Client: My target is UPF0248 protein TUZN_2185 from Thermoproteus: MVNPIRNILNKLKWTGQRGSIVYINRGSPGDVAEISTEDLEEIGRGGFTTKSGAYIPYHRVVEIRDGEGRTLLKRRR

My starting antibody Fv is: VH: EVQLVQSGAEVKKPGSSVKVSCKASGYTFNKSLSSWVRQAPGQGLEWMGEIINPDGQLYYAQKFQGRVTITADESTSTAYMELSSLRSEDTAVYYCARVVEINGKPIPYWGQGTLVTVSS VL: NFMLTQPHSVSESPGKTVTISCTRSSGNIDDSDVQWYQQRPGSAPTTVIYRDSNRPSGVPDRFSGSIDSSSNSASLTISGLKTEDEADYYCQSYDDSASAWVFGGGTKLTVL

In silico complex, binder last:
Amino acid sequence: MVNPIRNILNKLKWTGQRGSIVYINRGSPGDVAEISTEDLEEIGRGGFTTKSGAYIPYHRVVEIRDGEGRTLLKRRR
Amino acid sequence: EVQLVQSGAEVKKPGSSVKVSCKASGYTFNKSLSSWVRQAPGQGLEWMGEIINPDGQLYYAQKFQGRVTITADESTSTAYMELSSLRSEDTAVYYCARVVEINGKPIPYWGQGTLVTVSS
Amino acid sequence: NFMLTQPHSVSESPGKTVTISCTRSSGNIDDSDVQWYQQRPGSAPTTVIYRDSNRPSGVPDRFSGSIDSSSNSASLTISGLKTEDEADYYCQSYDDSASAWVFGGGTKLTVL
Repeated sequence: MVNPIRNILNKLKWTGQRGSIVYINRGSPGDVAEISTEDLEEIGRGGFTTKSGAYIPYHRVVEIRDGEGRTLLKRRR
Repeated sequence: EVQLVQSGAEVKKPGSSVKVSCKASGYTFNKSLSSWVRQAPGQGLEWMGEIINPDGQLYYAQKFQGRVTITADESTSTAYMELSSLRSEDTAVYYCARVVEINGKPIPYWGQGTLVTVSS
Repeated sequence: NFMLTQPHSVSESPGKTVTISCTRSSGNIDDSDVQWYQQRPGSAPTTVIYRDSNRPSGVPDRFSGSIDSSSNSASLTISGLKTEDEADYYCQSYDDSASAWVFGGGTKLTVL
């Protein structure tokens, strides 16, 4: 079973598109954090890793945007 | 180094189909983008479509929607492009371009091209 | 949908510098990475620039890529021109709204 977030992230990575990912991160302002798709390292089955060494499960992702600011995915929190 | 080898030239009749292969040598690539691009004689590069692995996501240029089928066989590191209902204006060199991650960086590599000639 | 516009041809003498422009017709050049491909006569394209300004291994440092956001364009600059640089050059980017690669029309570089 392929998570739709994984499909979107792979498309952005392999096509060279700019984008951003918003995910739940307790302790940050508003309990969310945002990273550029340029900071993605490994896109796995259950989540992704960042170049800073973090692992983010897909269930924490609340929004993905492309380089033009269009919402590619948005989830109710 | 990444090397992409395509199948040989083909001569086809109008109304038939052609299937071109593109094999990556030296490695099995299970995370990559495989894109197909054609070039008619004396013309520029024209994108046809792509497949993004490992999940097999497909995107086709509108012009070729319904006539082009792109597939991949990860066990042989080979991508395929099939173009149906061939016409004389489909005479072109067909290239595969494969985006491969080298040291964390996605870099496009190109196959040598496959000439497809469509003539009566 | 956007187009990428390149000059049809440029020429310059060995040892000199040329710049080939690639202008995006709509939207923002900064939205997607720009690649540059070299195609010598009778040969397949090869990548000389990826992700705006990076060179693959084996591409000489006299090839450089840049982005100018104010003119909505990318540029390929080739310094110290050699006769072997005579080729067609294509820029390429990604159109997210069309889910498609977009190529420029190509530029024929002649080295005289």

Where do they meet?

Consultant: All structures and binding effects here are computed, not measured. Numbering runs sequentially along each chain. Heavy-chain Leu33, Ile52, Val99, Glu101 and Pro106 gather around the target's helical Trp14, and that glutamate also pairs with target Lys13. The light chain covers the target loops containing Gly16 to Arg18 and Asp66 to Arg70.

Client: Would I regret ordering heavy-chain E101M with light-chain D31E?

Consultant: Probably; predicted binding is far worse. Methionine cannot keep heavy-chain Glu101's salt bridge to target Lys13, while the light-chain change lengthens an acid already near target Glu68. No reliable complex emerges, and this mutant cannot apportion the blame. The starting design remains the parent.

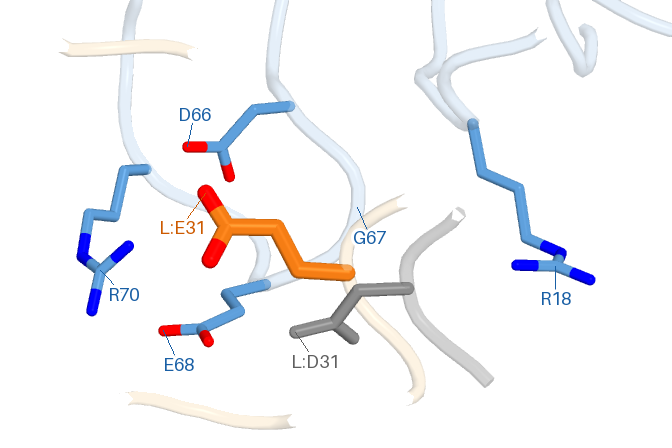
Light-chain D31E, with the old side chain gray, the new one orange, and target Arg18, Asp66, Gly67, Glu68 and Arg70 blue. The close-ups each come from a single predicted structure, whose polar contacts are dashed; some don't hold up in repeat predictions, and the text doesn't count them.

Client: Is binding preserved with heavy-chain P106L?

Consultant: Preserved and greatly improved, the predictions say. Proline in this CDR-H3 position contacts target Trp14; leucine reaches Lys13 too. A larger hydrophobic side chain plausibly covers the indole ring and lysine stem better. Light-chain Asn28 also gains a hydrogen bond to target Glu68, although light-chain Arg24 and Asp96 lose their salt bridges to target Glu68 and Arg70. This mutant becomes the parent.

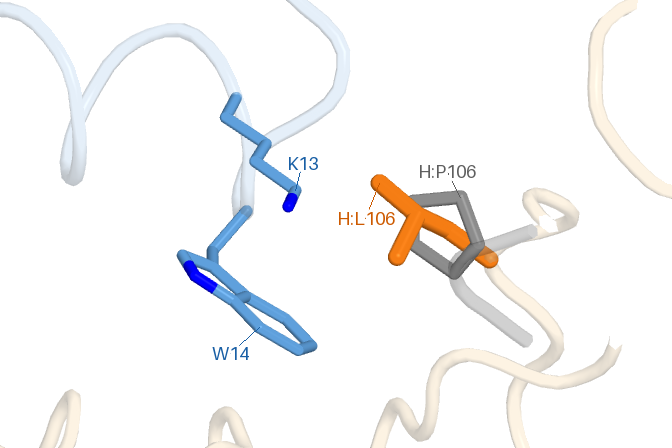
Heavy-chain P106L beside target Lys13 and Trp14.

Client: What's heavy-chain S32P likely to do to binding?

Consultant: It is expected to diminish it sharply. This CDR-H1 serine only grazes target Trp14, and the mutant has no dependable docking arrangement, so contacts explain little. Proline may distort the loop by restricting its backbone.

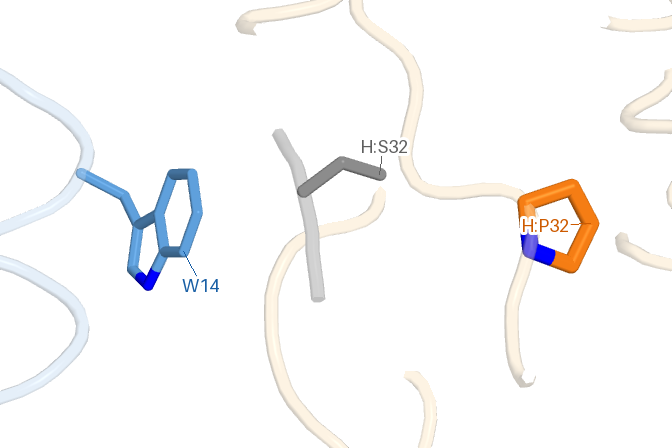
Heavy-chain S32P overlaid on the parent's pose, near target Trp14.

Client: Say whether heavy-chain Q57H raises binding.

Consultant: It doesn't; predicted binding falls steeply. The CDR-H2 glutamine lies against target Asn7 and hydrogen-bonds to its backbone. Histidine still touches and bonds to that residue, but the backbone bond goes, as does light-chain Asn28's bond to target Glu68. Perhaps a rigid ring cannot match the flexible amide's reach, though the penalty is larger than the contacts suggest.

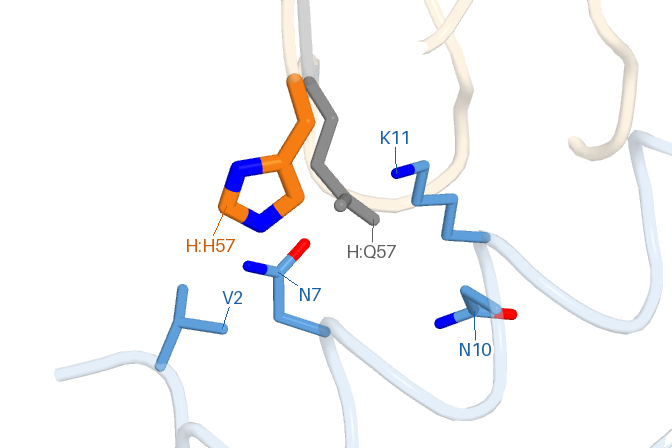
Heavy-chain Q57H with target Val2, Asn7, Asn10 and Lys11.

Client: Weaker or stronger: the binder with heavy-chain K31R?

Consultant: Neither, as modelled. The parent's CDR-H1 lysine rests on target Trp14 and pairs with Glu42. Arginine loses the salt bridge and only skims the tryptophan, suggesting those contacts are dispensable. The parent keeps lysine.

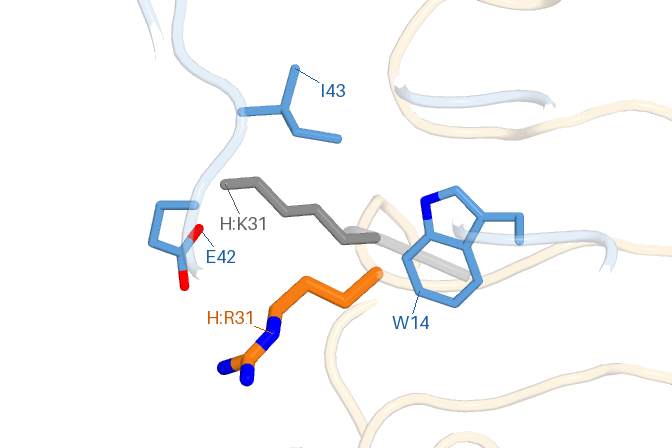
Heavy-chain K31R with target Trp14, Glu42 and Ile43.

Client: Is heavy-chain D55M something I'd regret ordering?

Consultant: Probably; computed binding gets much worse. The CDR-H2 aspartate touches target Val2 and forms a salt bridge with Arg6. Methionine instead lies against target Arg6 and Asn10. Heavy-chain Gln57 gains a bond to target Asn10, but heavy-chain Glu101 slips off target Trp14 and light-chain Asn28 loses its bond to target Glu68. A long nonpolar side chain may suit this polar patch poorly and shift the wider fit.

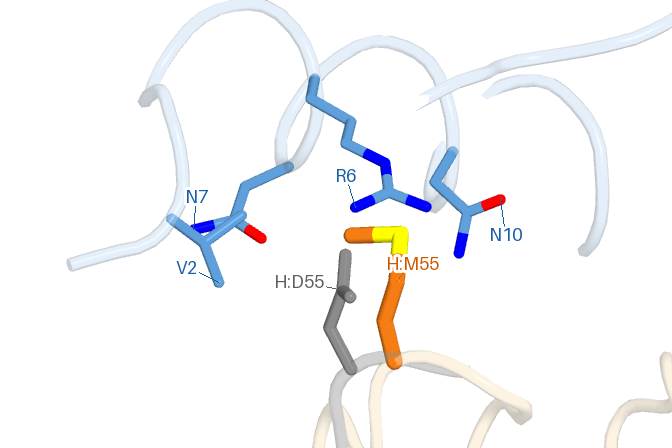
Heavy-chain D55M with target Val2, Arg6, Asn7 and Asn10.

Client: Does the heavy-chain E101L mutant preserve binding?

Consultant: No, it's predicted to be greatly reduced. The CDR-H3 glutamate both pairs with target Lys13 and leans on Trp14. Leucine could offer packing but no charge, and no trustworthy complex results. This isolated change suggests the acid matters.

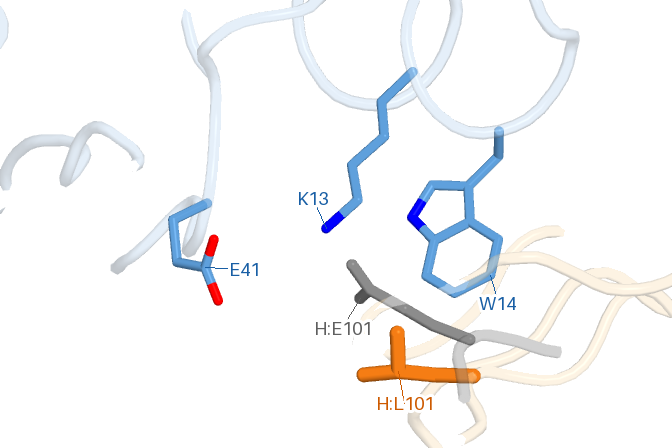
Heavy-chain E101L overlaid on the parent's pose, with target Lys13, Trp14 and Glu41.

Client: What are heavy-chain E101K and light-chain S32R likely to do together?

Consultant: Likely diminish binding severely, by the computation. Lysine puts a positive charge where glutamate pairs with target Lys13. Arginine adds bulk and charge where the CDR-L1 serine brushes target Gly16, Gln17 and Arg18. Repulsion is plausible at either site, but the mutant's placement is uncertain and neither change is isolated.

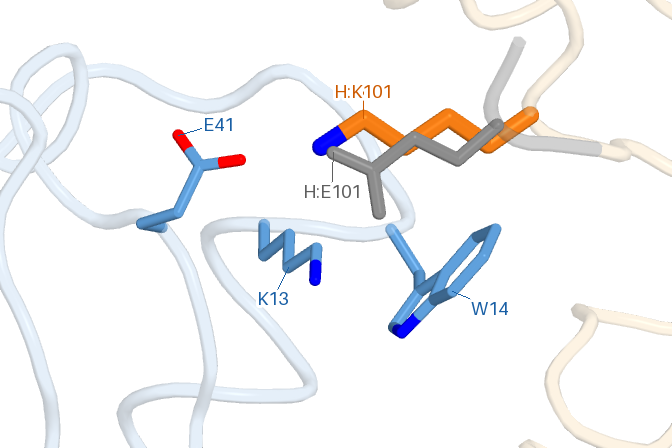
Heavy-chain E101K with target Lys13, Trp14 and Glu41.

Client: Tell me whether light-chain D31S raises binding.

Consultant: It does, in the prediction. The CDR-L1 aspartate sits near target Glu68, acid beside acid. Serine keeps the backbone-to-backbone bond with target Arg18, hydrogen-bonds to Glu68 and adds contact with Gly67. Light-chain Arg24 regains its salt bridge to that glutamate, and light-chain Asn28 now bonds to it through its own backbone. Trading repulsion for a hydrogen bond probably helps. This is the new parent.

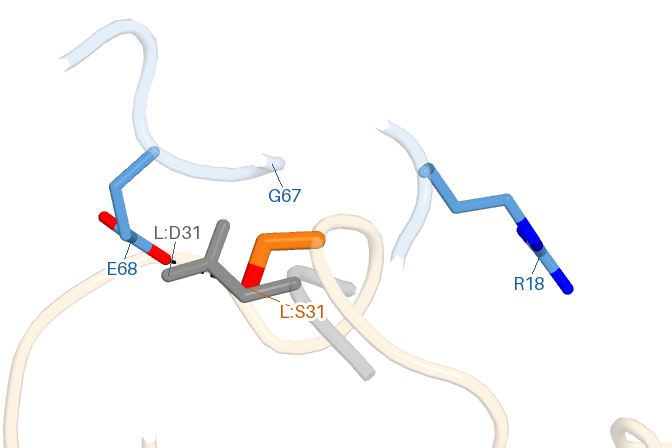
Light-chain D31S with target Arg18, Gly67 and Glu68.

Client: Is the binder weaker or stronger with heavy-chain S32Y?

Consultant: Weaker, as predicted. Tyrosine, like serine, makes only glancing contact with target Trp14, so the contacts don't explain the loss. Its bulk may be awkward within CDR-H1.

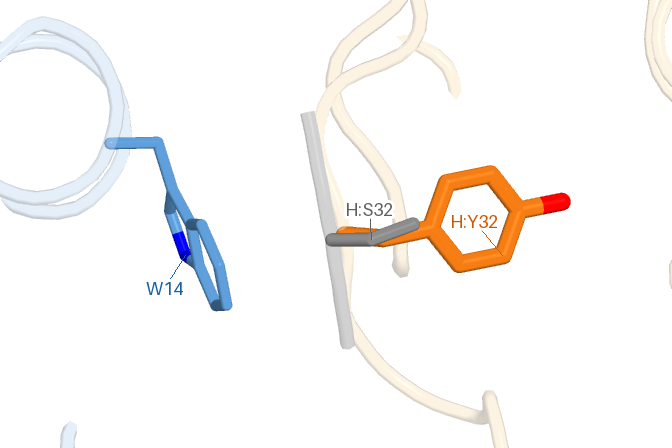
Heavy-chain S32Y near target Trp14.

Client: Would I regret light-chain S97D, binding-wise?

Consultant: Not really; expected binding is about unchanged. Both side chains in this CDR-L3 position scarcely reach target Arg70, so the added charge makes no salt bridge. Serine stays.

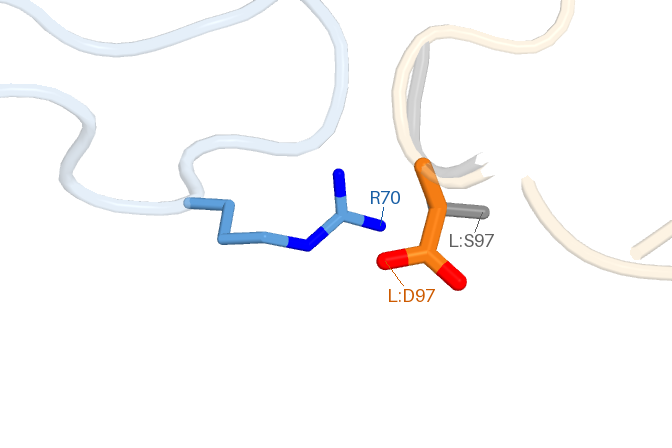
Light-chain S97D near target Arg70.

Client: Is binding preserved with light-chain D33Q?

Consultant: Yes, essentially preserved in the model. Both CDR-L1 residues sit against target Gly16 and bond to it backbone to backbone. Glutamine gives up the salt bridge to target Arg18, but replaces an unfavorable approach to Glu38 with a hydrogen bond. The effects may cancel, and the parent stands.

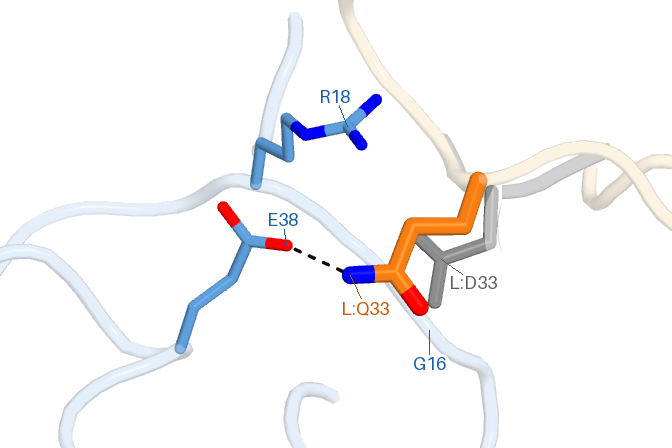
Light-chain D33Q with target Gly16, Arg18 and Glu38.

Client: What's light-chain D30R plus D33T likely to do?

Consultant: The pair is predicted to enhance binding. Light-chain Arg30 bonds through its backbone to target Arg18, which the aspartate hardly touches. Light-chain Thr33 keeps the contacts with target Gly16, shedding both the Arg18 salt bridge and the like charge near Glu38. Light-chain Arg51 now pairs with that glutamate. A less acidic CDR-L1 may suit this surface, but neither change earns the credit alone. Both enter the parent.

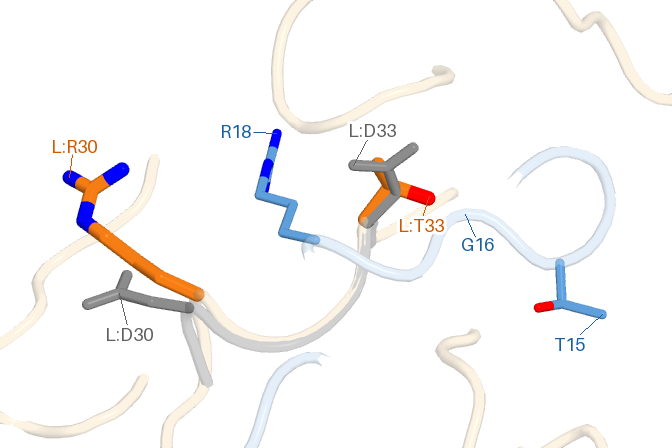
Light-chain D30R and D33T with target Thr15, Gly16 and Arg18.

Client: Say whether light-chain R51N raises binding.

Consultant: It doesn't; computed binding is roughly flat. The CDR-L2 arginine pairs with target Glu38 but also sits near the target's positive Arg18. Asparagine drops both interactions and hydrogen-bonds to target Arg18, plausibly an even trade. The change is not kept.

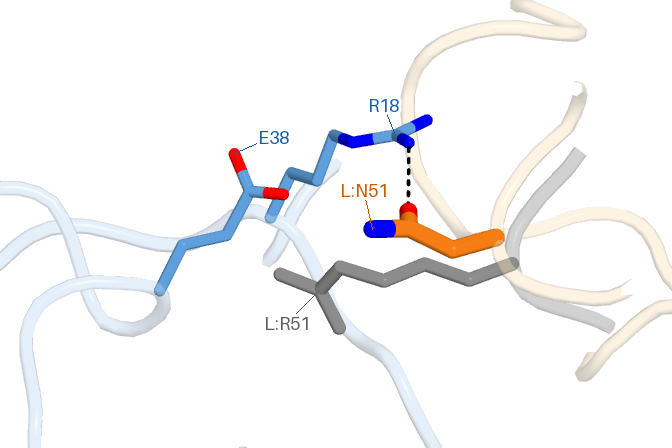
Light-chain R51N with target Arg18 and Glu38.

Client: Weaker or stronger with light-chain D96N?

Consultant: Neither, by prediction, so aspartate stays. In the parent, this CDR-L3 acid forms a salt bridge with target Lys11 while lying near Asp66. Asparagine hydrogen-bonds to both, perhaps balancing lost attraction with lost repulsion. Heavy-chain Asp55 also leaves target Val2 and Arg6 for Asn10, so losing its salt bridge probably cannot alone explain heavy-chain D55M.

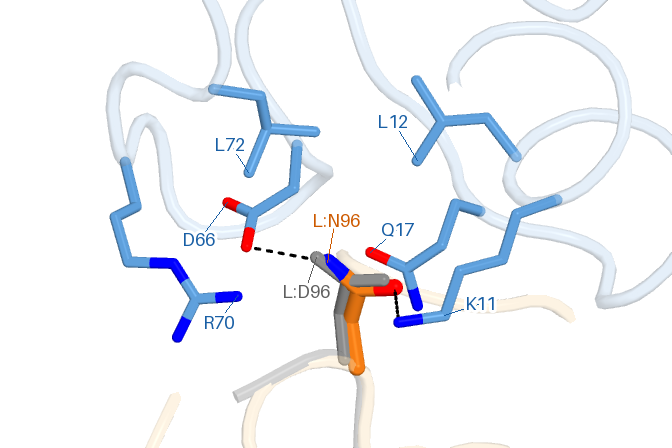
Light-chain D96N with target Lys11, Gln17, Asp66 and Arg70.

Client: Which design comes out best overall?

Consultant: The one carrying heavy-chain P106L and light-chain D30R, D31S and D33T. It is predicted to bind far better than the start, with a confidently modelled interface: VH: EVQLVQSGAEVKKPGSSVKVSCKASGYTFNKSLSSWVRQAPGQGLEWMGEIINPDGQLYYAQKFQGRVTITADESTSTAYMELSSLRSEDTAVYYCARVVEINGKLIPYWGQGTLVTVSS VL: NFMLTQPHSVSESPGKTVTISCTRSSGNIRSSTVQWYQQRPGSAPTTVIYRDSNRPSGVPDRFSGSIDSSSNSASLTISGLKTEDEADYYCQSYDDSASAWVFGGGTKLTVL

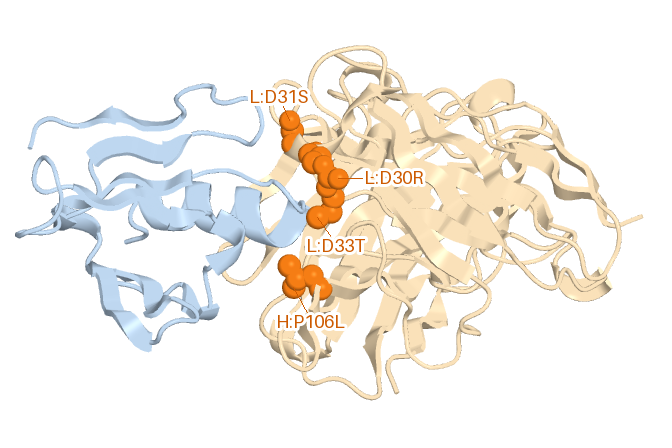
The final complex, with the target pale blue, the binder pale orange and side chains differing from the start as orange spheres.

Client: What does this target want from a binder?

Consultant: The predictions favor hydrophobic cover for target Trp14 from heavy-chain Leu33, Ile52, Val99 and Leu106, though only the last is varied here. Along the same helix they favor an acid at heavy-chain 101 facing target Lys13, glutamine at heavy-chain 57 reaching target Asn7's backbone, and aspartate over methionine at heavy-chain 55.

Against the target loops, they favor a less acidic CDR-L1 that keeps its backbone bonds to target Gly16 and Arg18: small, polar light-chain Ser31, with light-chain Arg30 and Thr33 together. Heavy-chain 31 and light-chain 51, 96 and 97 tolerate the polar alternatives considered. The predictions argue against proline or tyrosine at heavy-chain 32, against removing the acid at heavy-chain 101, and against an acid at light-chain 31 beside target Glu68.